Tuning a helical minibinder against cofilin-1

How does a binder cover a nonpolar patch while accommodating the charged side chains around it? That is the problem posed by this site on cofilin-1, a small actin-binding protein. One target helix exposes leucine, methionine, isoleucine and alanine among lysines and an aspartate, and neighboring strands add a phenylalanine and several polar groups.

Target sequence: MASGVAVSDGVIKVFNDMKVRKSSTPEEVKKRKKAVLFCLSEDKKNIILEEGKEILVGDVGQTVDDPYTTFVKMLPDKDCRYALYDATYETKESKKEDLVFIFWAPESAPLKSKMIYASSKDAIKKKLTGIKHELQANCYEEVKDRCTLAEKLGGSAVISLEGKPL

Starting binder: GEDERRYRAQLREDIRFKTKLAREFVALIRRYIRIIRNGPGEGETEAELAEARRELPIMQRILAIPLRNIAEGLAQ

Backbone model:
């Protein structure tokens, strides 16, 4: 297939909902996605949301103690995923919140899967207009290290991620 | 500026990763072609022959995608 993989409308909608910082009631804020995974459909023609793989803003401090650790636990060890993670971080100057596009390509994933995901990434990023940060991770030790994500967010300027000092 | 440097760094990383995968794909394709033509050699099994017959045409079609992506990236 020379044209590659299509991005489902559901992924685009979730991205736009996560990106929009319009005024919201506290109840609406609690329902915002903090993290989502998306993956190839069974026929490998579409990138779709992975059902049941999300963290909501309202979960943090309730059922989810550490959202970044919880997010990392959602990543499979033998398959690729894409993710959006809404990172809360601090510099010496201010507290910031930015969306990060994450490409998870673990060493144990099948070579075909890594090829398809790597090759489809550009098409997805074109649909995720305005995304500024990207992280590729190839093993749990890399992605678990908060410094890895912090480097993409602002390098040495970042002093904390999700309330945890770096 | 900073946006341009970030874009170029990301593009280089993408090309590097896809190139690495393409080299691995070519090596495996070459191995599968040999196994199909000559049969399993020393240390290889009939299961690997069955895998080679099943996987080779799929892998050949997939390989074209990252080569196109790499060519497009280098043209920028």
């Amino acid at each position: 297939m020379a044209s590659g993989v299509a991005v489902s409308d559901g992924v685009i909608k979730v991205f736009n909902d996560m990106k929009v910082r319009k005024s919201s009631t506290p109840e609406e804020v609690k329902k915002r996605k903090k993290a989502v995974l998306f993956c190839l459909s069974e026929d490998k023609k579409n990138i779709i949301l992975e059902e049941g793989k999300e963290i909501l803003v309202g979960d943090v401090g309730q059922t989810v103690d550490d959202p970044y650790t919880t997010f990392v636990k959602m990543l499979p060890d033998k398959d690729c995923r894409y993710a959006l993670y809404d990172a809360t971080y601090e510099t010496k100057e201010s507290k910031k919140e930015d969306l990060v596009f994450i490409f998870w390509a673990p060493e144990s994933a099948p070579l075909k899967s890594k090829m398809i995901y790597a090759s489809s990434k550009d098409a997805i990023k074109k649909k995720l207009t305005g995304i500024k940060h990207e992280l590729q991770a190839n093993c749990y030790e890399e992605v678990k290290d908060r410094c890895t994500l912090a480097e993409k967010l602002g390098g040495s300027a970042v002093i904390s991620l999700e309330g945890k000092p770096l | 500026g900073e946006d341009e440097r970030r874009y170029r760094a990301q593009l280089r990383e993408d090309i590097r990763f896809k190139t690495k995968l393409a080299r691995e794909f070519v090596a495996l394709i070459r191995r599968y072609i040999r196994i199909i033509r000559n049969g399993p050699g020393e240390g290889e099994t009939e299961a690997e022959l069955a895998e080679a017959r099943r996987e080779l045409p799929i892998m050949q079609r997939i390989l074209a995608i990252p080569l196109r992506n790499i060519a497009e990236g280098l043209a920028q």

The 76-residue binder meets the site with two helices. All structures here are computed, and every binding verdict is a prediction from a modeled interface, not a measurement. Each round edits the parent, meaning the best design so far, and is judged against it.

Round 1. Following F25L, the target is predicted to be bound about as well as by the parent. On binder helix 1, Phe25 lies against the target's Leu111, Lys112 and Met115. Leucine gives up the lysine but keeps both nonpolar partners, and the binder's Leu21 now also reaches Leu111. The aromatic ring appears dispensable here. The starting design remains the parent.

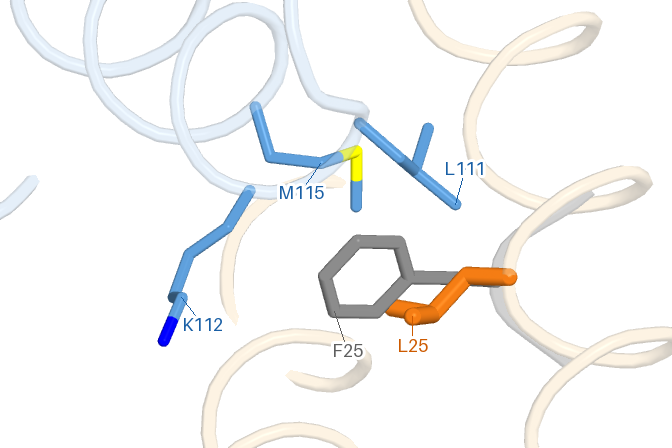
F25L beside target Leu111, Lys112 and Met115, with the old side chain in gray, the new one in orange and target residues in blue. Only one of the repeated predictions is pictured each time, with dashes for its possible hydrogen bonds; some don't hold up in repeat predictions, and the text doesn't count them.

Round 2. Applied to the parent, F17V is predicted to disfavor binding. Phe17, on helix 1, spans the target's Phe103, Ala105, Ala118 and Gln136. Valine retains only Gln136, and the binder's Lys18 also loses contact with Ala118. A short, branched side chain probably cannot reach across this space between the target's helix and strands. The edit is dropped.

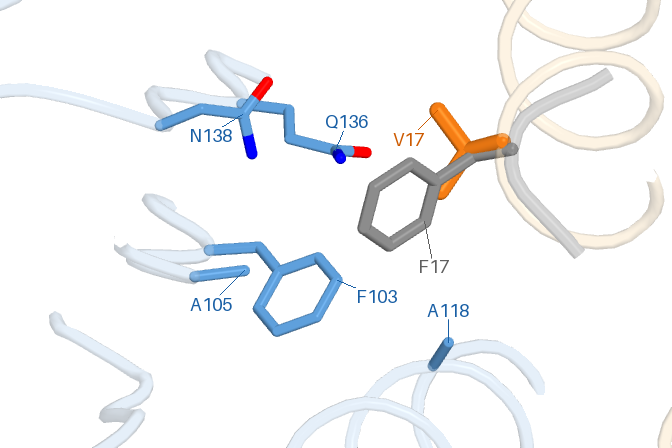
F17V with target Phe103, Ala105, Ala118 and Gln136.

Round 3. After Q10N, the binder is expected to bind tighter. Gln10, on helix 1, rests against the target's Glu134, whereas asparagine forms a hydrogen bond with the target's Lys152. The binder's Arg6 also gains contact with target Gly154. Removing one methylene plausibly places the amide where it can accept a hydrogen bond from the lysine. Q10N is carried forward.

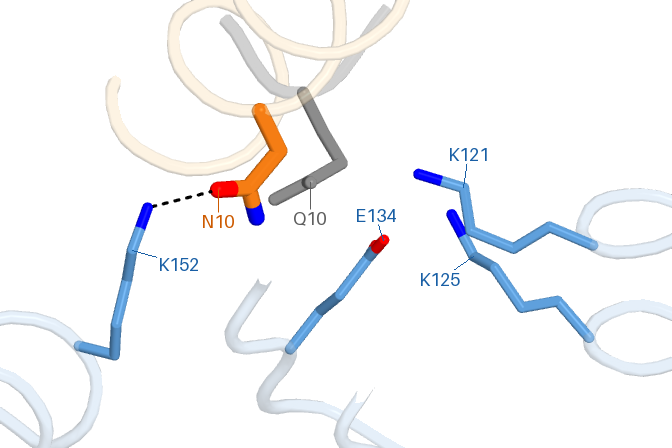
Q10N with target Lys121, Lys125, Glu134 and Lys152.

Round 4. Following D14N+L21E, predicted binding is far worse than the parent's. On helix 1, Asp14 forms a salt bridge with target Lys121 while sitting near the like-charged Asp122, and Leu21 lies against target Lys114 and Met115. The variant cannot be placed reliably on the target, so there are no new contacts to read. Losing a salt bridge and pushing a carboxylate onto nonpolar surface could each be costly, but their effects cannot be separated. Neither edit is kept.

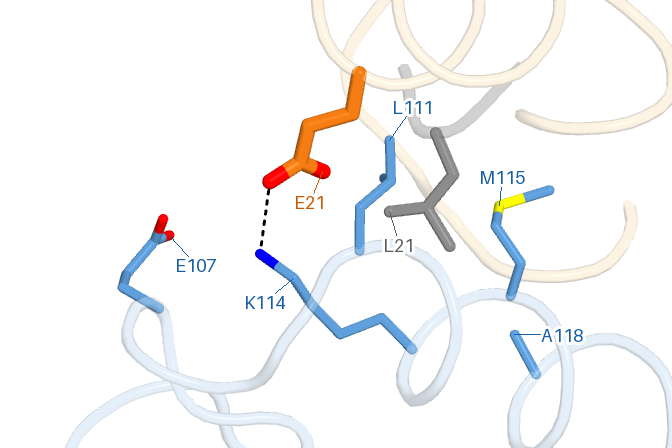
L21E with target Leu111, Lys114, Met115 and Ala118.

Round 5. After F25V+I58Q, the binder is expected to bind much as before. Valine at 25, like leucine, keeps target Leu111 and Met115 and loses Lys112. On helix 2, Ile58 only grazes that lysine, while Gln58 hydrogen-bonds to it and the binder's Met59 moves against it. The binder's Arg6 trades target Gly154 for His133. These gains and losses may cancel, or may all be minor. The parent stands.

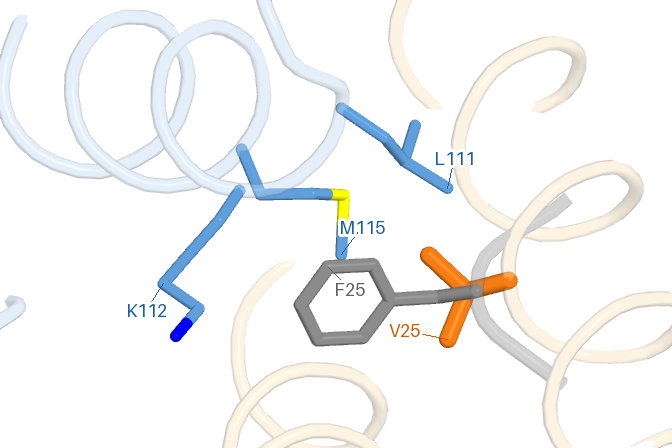
F25V with target Leu111, Lys112 and Met115.

Round 6. After D14E+F17N, the binder is predicted to bind far more loosely. No dependable arrangement of the complex emerges, so only the old contacts offer clues. Glutamate preserves the charge with which Asp14 engages target Lys121, but changes its reach near Asp122. Asparagine puts a small polar group where Phe17 meets target Phe103 and two alanines. Round 2 makes position 17 a reasonable suspect, although D14E may contribute. Both edits are discarded.

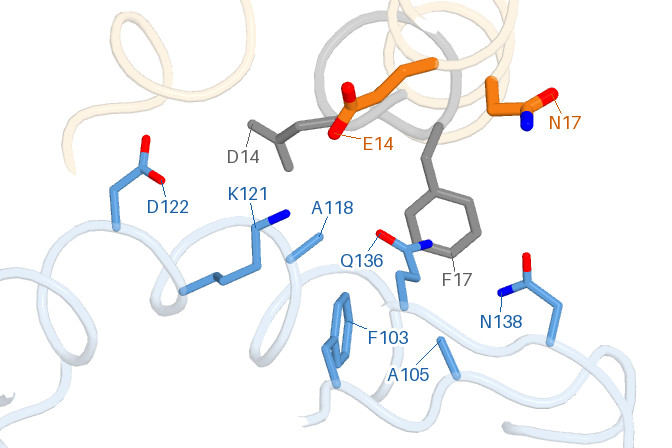
D14E+F17N with target Phe103, Ala105, Ala118, Lys121, Asp122 and Gln136.

Round 7. Following I62L+N69Q, the target is predicted to be bound far better than by the parent. Both edits lie on helix 2. Ile62 contacts target Lys112, Met115 and Ile116, and leucine keeps Lys112 and Ile116 in this model. Asn69 only brushes target Ala118, Ser119 and Asp122, but Gln69 settles against Ser119 and hydrogen-bonds to its backbone. The binder's Arg6 loses target Gly154. Glutamine's extra length probably brings its amide within bonding distance, though leucine's different branching may help too. The pair is carried forward.

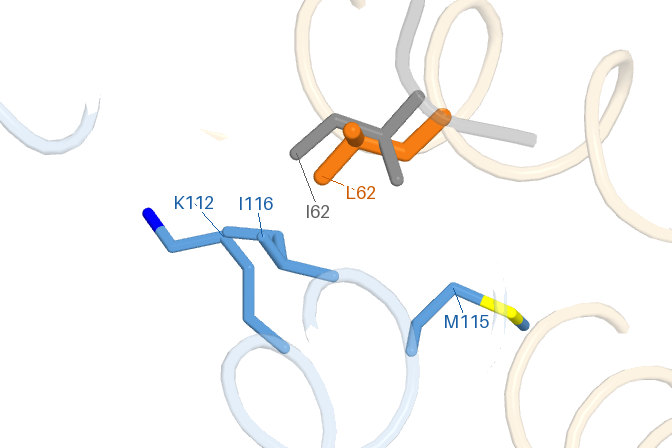
I62L with target Lys112, Met115 and Ile116.

Round 8. Applied to the parent, I58K+L62V disfavors binding in the model. Lys58 places a positive charge near target Lys112, which Ile58 scarcely meets. Val62 touches target Met115 but gives up leucine's contacts with Lys112 and Ile116. Charge repulsion, reduced nonpolar coverage or both could explain the decline. The parent is retained.

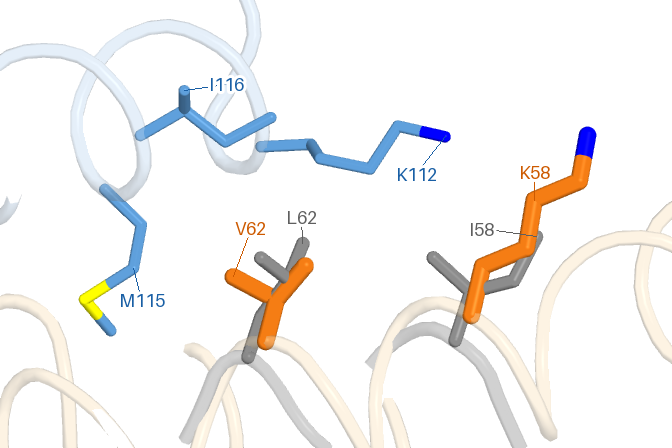
I58K+L62V with target Lys112, Met115 and Ile116.

Round 9. After F25M+L28A, predicted binding stays about the same. Methionine repeats the earlier pattern at 25, holding target Leu111 and Met115 without Lys112. Farther along helix 1, Leu28 has only a glancing contact with Leu111, and alanine has no lasting contact at all. Position 28 seems peripheral to the site. Neither edit is adopted.

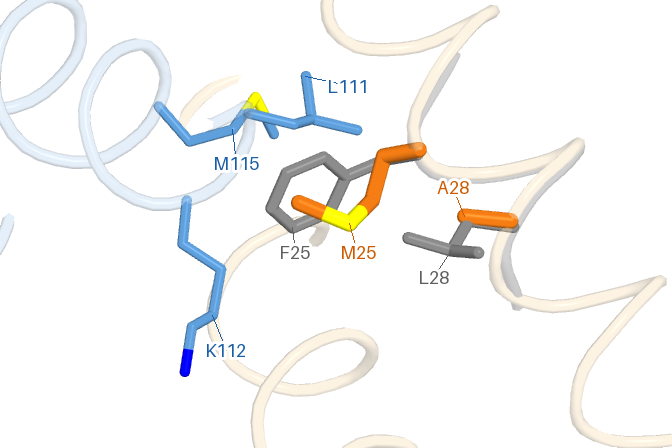
F25M+L28A with target Leu111, Lys112 and Met115.

Round 10. Following E13Q, the target is expected to be held about as well as by the parent. Glu13, on helix 1, forms a salt bridge with target Lys152 but also sits near target Glu142. Glutamine removes both attraction and repulsion, which may offset each other, and leans on target Gln136. Elsewhere, binder Arg6 meets Lys152, binder Phe17 meets target Lys114, and binder Lys20 brings a like charge near Lys114. The parent keeps Glu13.

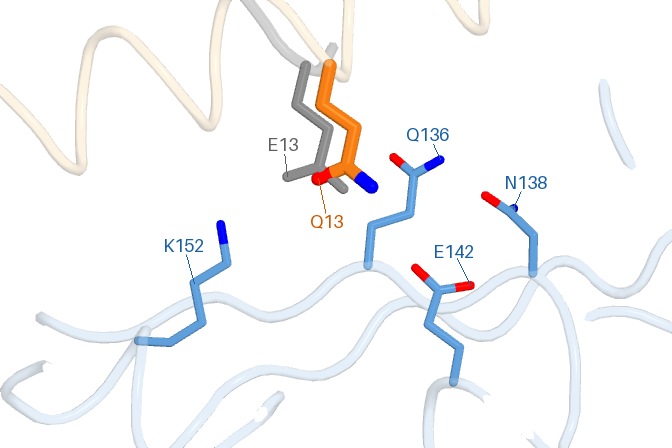
E13Q with target Gln136, Asn138, Glu142 and Lys152.

Round 11. Applied to the parent, F25S+I65L is predicted to be binding-neutral. Ser25 retains only target Met115. On helix 2, Ile65 touches target Ser3 and Ser119, and leucine keeps just Ser119. The binder's Leu21 and Met59 both gain target Leu111, while its Lys20 approaches target Lys114. Neighbors covering the surface that Phe25 vacates may explain why even serine is tolerated. The parent is unchanged.

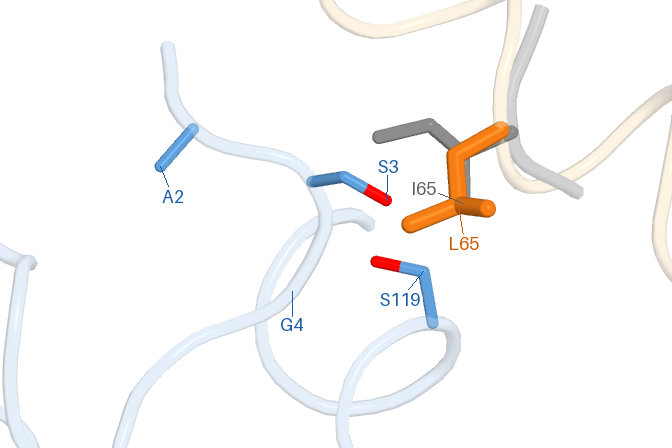
I65L with target Ala2, Ser3, Gly4 and Ser119.

Round 12. After E24R, the binder is expected to bind as before. Glutamate and arginine at this helix 1 position both lie against target Leu111. Arginine adds a salt bridge with target Glu107 but also comes close to target Lys114. With both signs of charge nearby, the new attraction is probably balanced by repulsion. The edit is not kept.

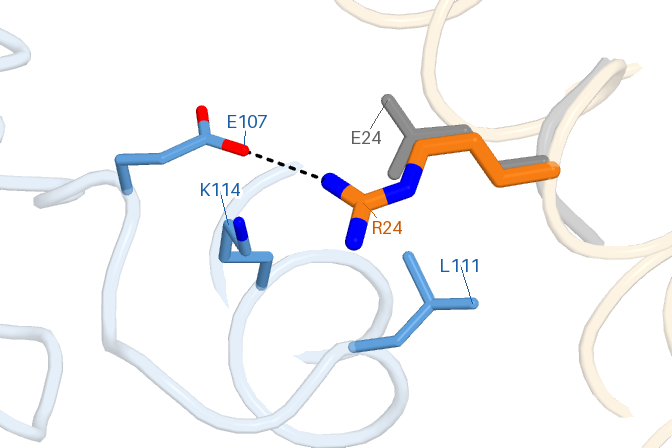
E24R with target Glu107, Leu111 and Lys114.

Round 13. Following F25A+P66T, the target is predicted to be bound better than by the parent. Ala25 keeps only target Met115, and the binder's Leu21 picks up Leu111. On helix 2, Pro66 rests on Met115, which threonine merely skims. Binder Glu13 gains target Gln136, binder Ile65 loses Ser119, and binder Lys20 nears Lys114. These contacts do not readily explain the gain. Replacing proline restores a backbone NH and may make helix 2 more regular, but neither edit is tested alone. Both are carried forward.

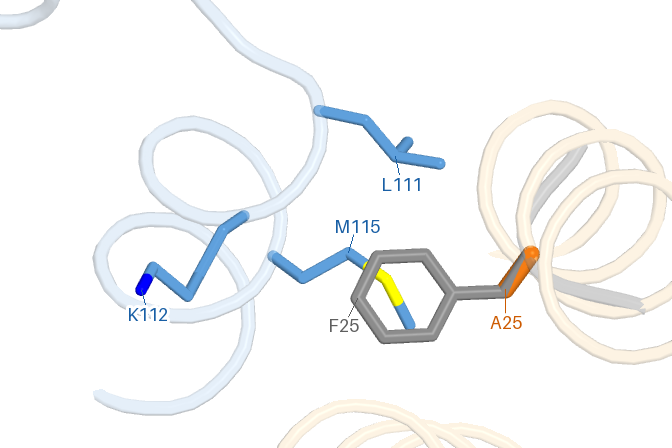
F25A with target Leu111, Lys112 and Met115.

Round 14. Applied to the parent, R6V+R61A is neutral for predicted binding. Arg6, on helix 1, only fringes target Lys132, His133 and Lys152, as Arg61 on helix 2 does target Ala2 and Ser3. Neither replacement makes a persistent contact, suggesting that these flexible arginines at the rim contribute little. The parent stays.

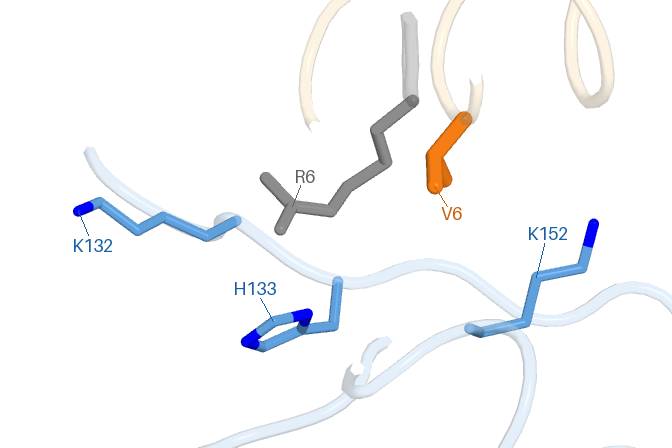
R6V with target Lys132, His133 and Lys152.

Round 15. After F17H, the binder is predicted to bind about as tightly as before. Histidine loses phenylalanine's contacts with target Ala105 and Ala118 but keeps Phe103 and Gln136. Valine in round 2, on an earlier parent, loses Phe103 as well. The comparison suggests that a flat ring reaching Phe103 matters more than hydrophobicity alone. Phe17 remains in the parent.

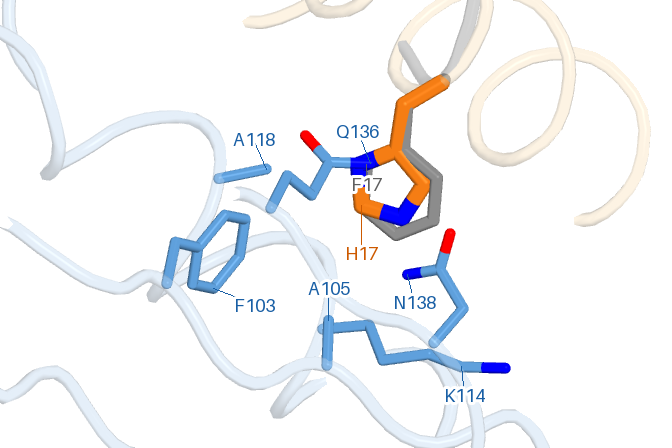
F17H with target Phe103, Ala105, Ala118 and Gln136.

Round 16. Following K18R+E55Q, modeled binding roughly matches the parent's. On helix 1, Lys18 rests against target Ala118, whereas arginine hydrogen-bonds to that residue's backbone and forms a salt bridge with target Asp122. On helix 2, Gln55 replaces Glu55's salt bridge to target Lys112 with a hydrogen bond. Binder Asp14 also comes near the like-charged target Glu134. A gain in one place may be spent in another, and neither edit is retained.

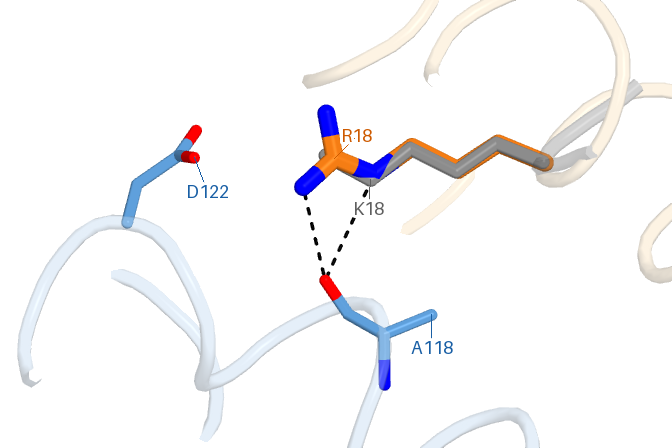
K18R with target Ala118 and Asp122.

Round 17. Applied to the parent, A47E+E55M leaves predicted binding essentially unchanged. Position 47, on helix 2, has no stable contact with the target as either residue. Met55 exchanges the salt bridge to target Lys112 for packing against it, and binder Ile58 joins in, while binder Glu13 loses target Gln136. Lysine offers a hydrocarbon stem as well as a charged tip, which may let it accept either kind of partner. The parent is kept.

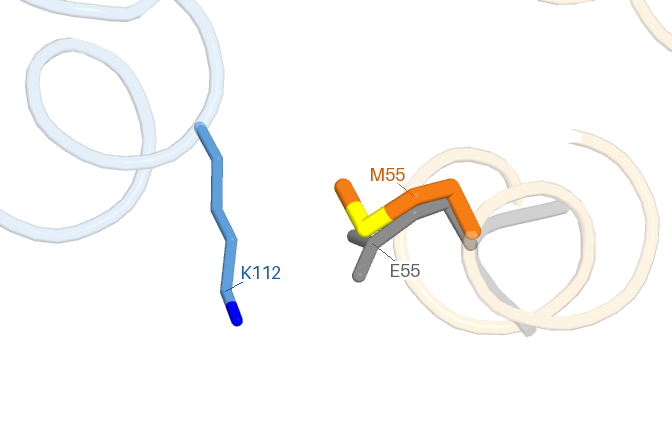
E55M with target Lys112.

The best design overall comes from round 13. It carries Q10N+F25A+I62L+P66T+N69Q and is predicted to bind far better than the starting binder, with a confidently modeled interface.

Final binder: GEDERRYRANLREDIRFKTKLAREAVALIRRYIRIIRNGPGEGETEAELAEARRELPIMQRLLAITLRQIAEGLAQ

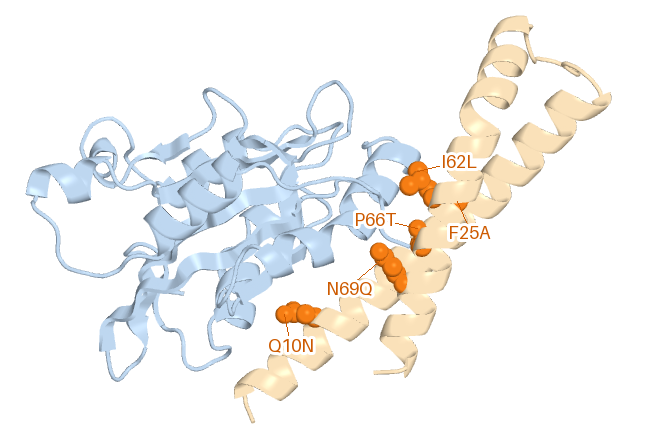
The final complex, with cofilin-1 in pale blue, the binder in pale orange and side chains that differ from the start as orange spheres.

For this target, the predictions favor a nonpolar center flanked by polar groups of suitable length. In the center, a ring at binder position 17, phenylalanine or histidine, reaches target Phe103 and Gln136. The binder's Leu21, Met59 and Leu62 together cover target Leu111, Met115, Ile116 and the adjacent lysines. On the flanks, binder Asn10 hydrogen-bonds to target Lys152 and binder Gln69 to the backbone of Ser119, while binder Asp14 pairs with Lys121. Leu62 and Gln69 are favored as a pair, as are Ala25 and Thr66.

Position 25 needs no bulky side chain, and the charge changes tried at binder positions 6, 13, 24, 55 and 61 make little predicted difference. The predictions argue against valine at 17, and against the combinations that put asparagine at 17 or glutamate at 21 while altering Asp14. They also disfavor shortening Leu62 while setting a positive charge at 58, next to the target's Lys112.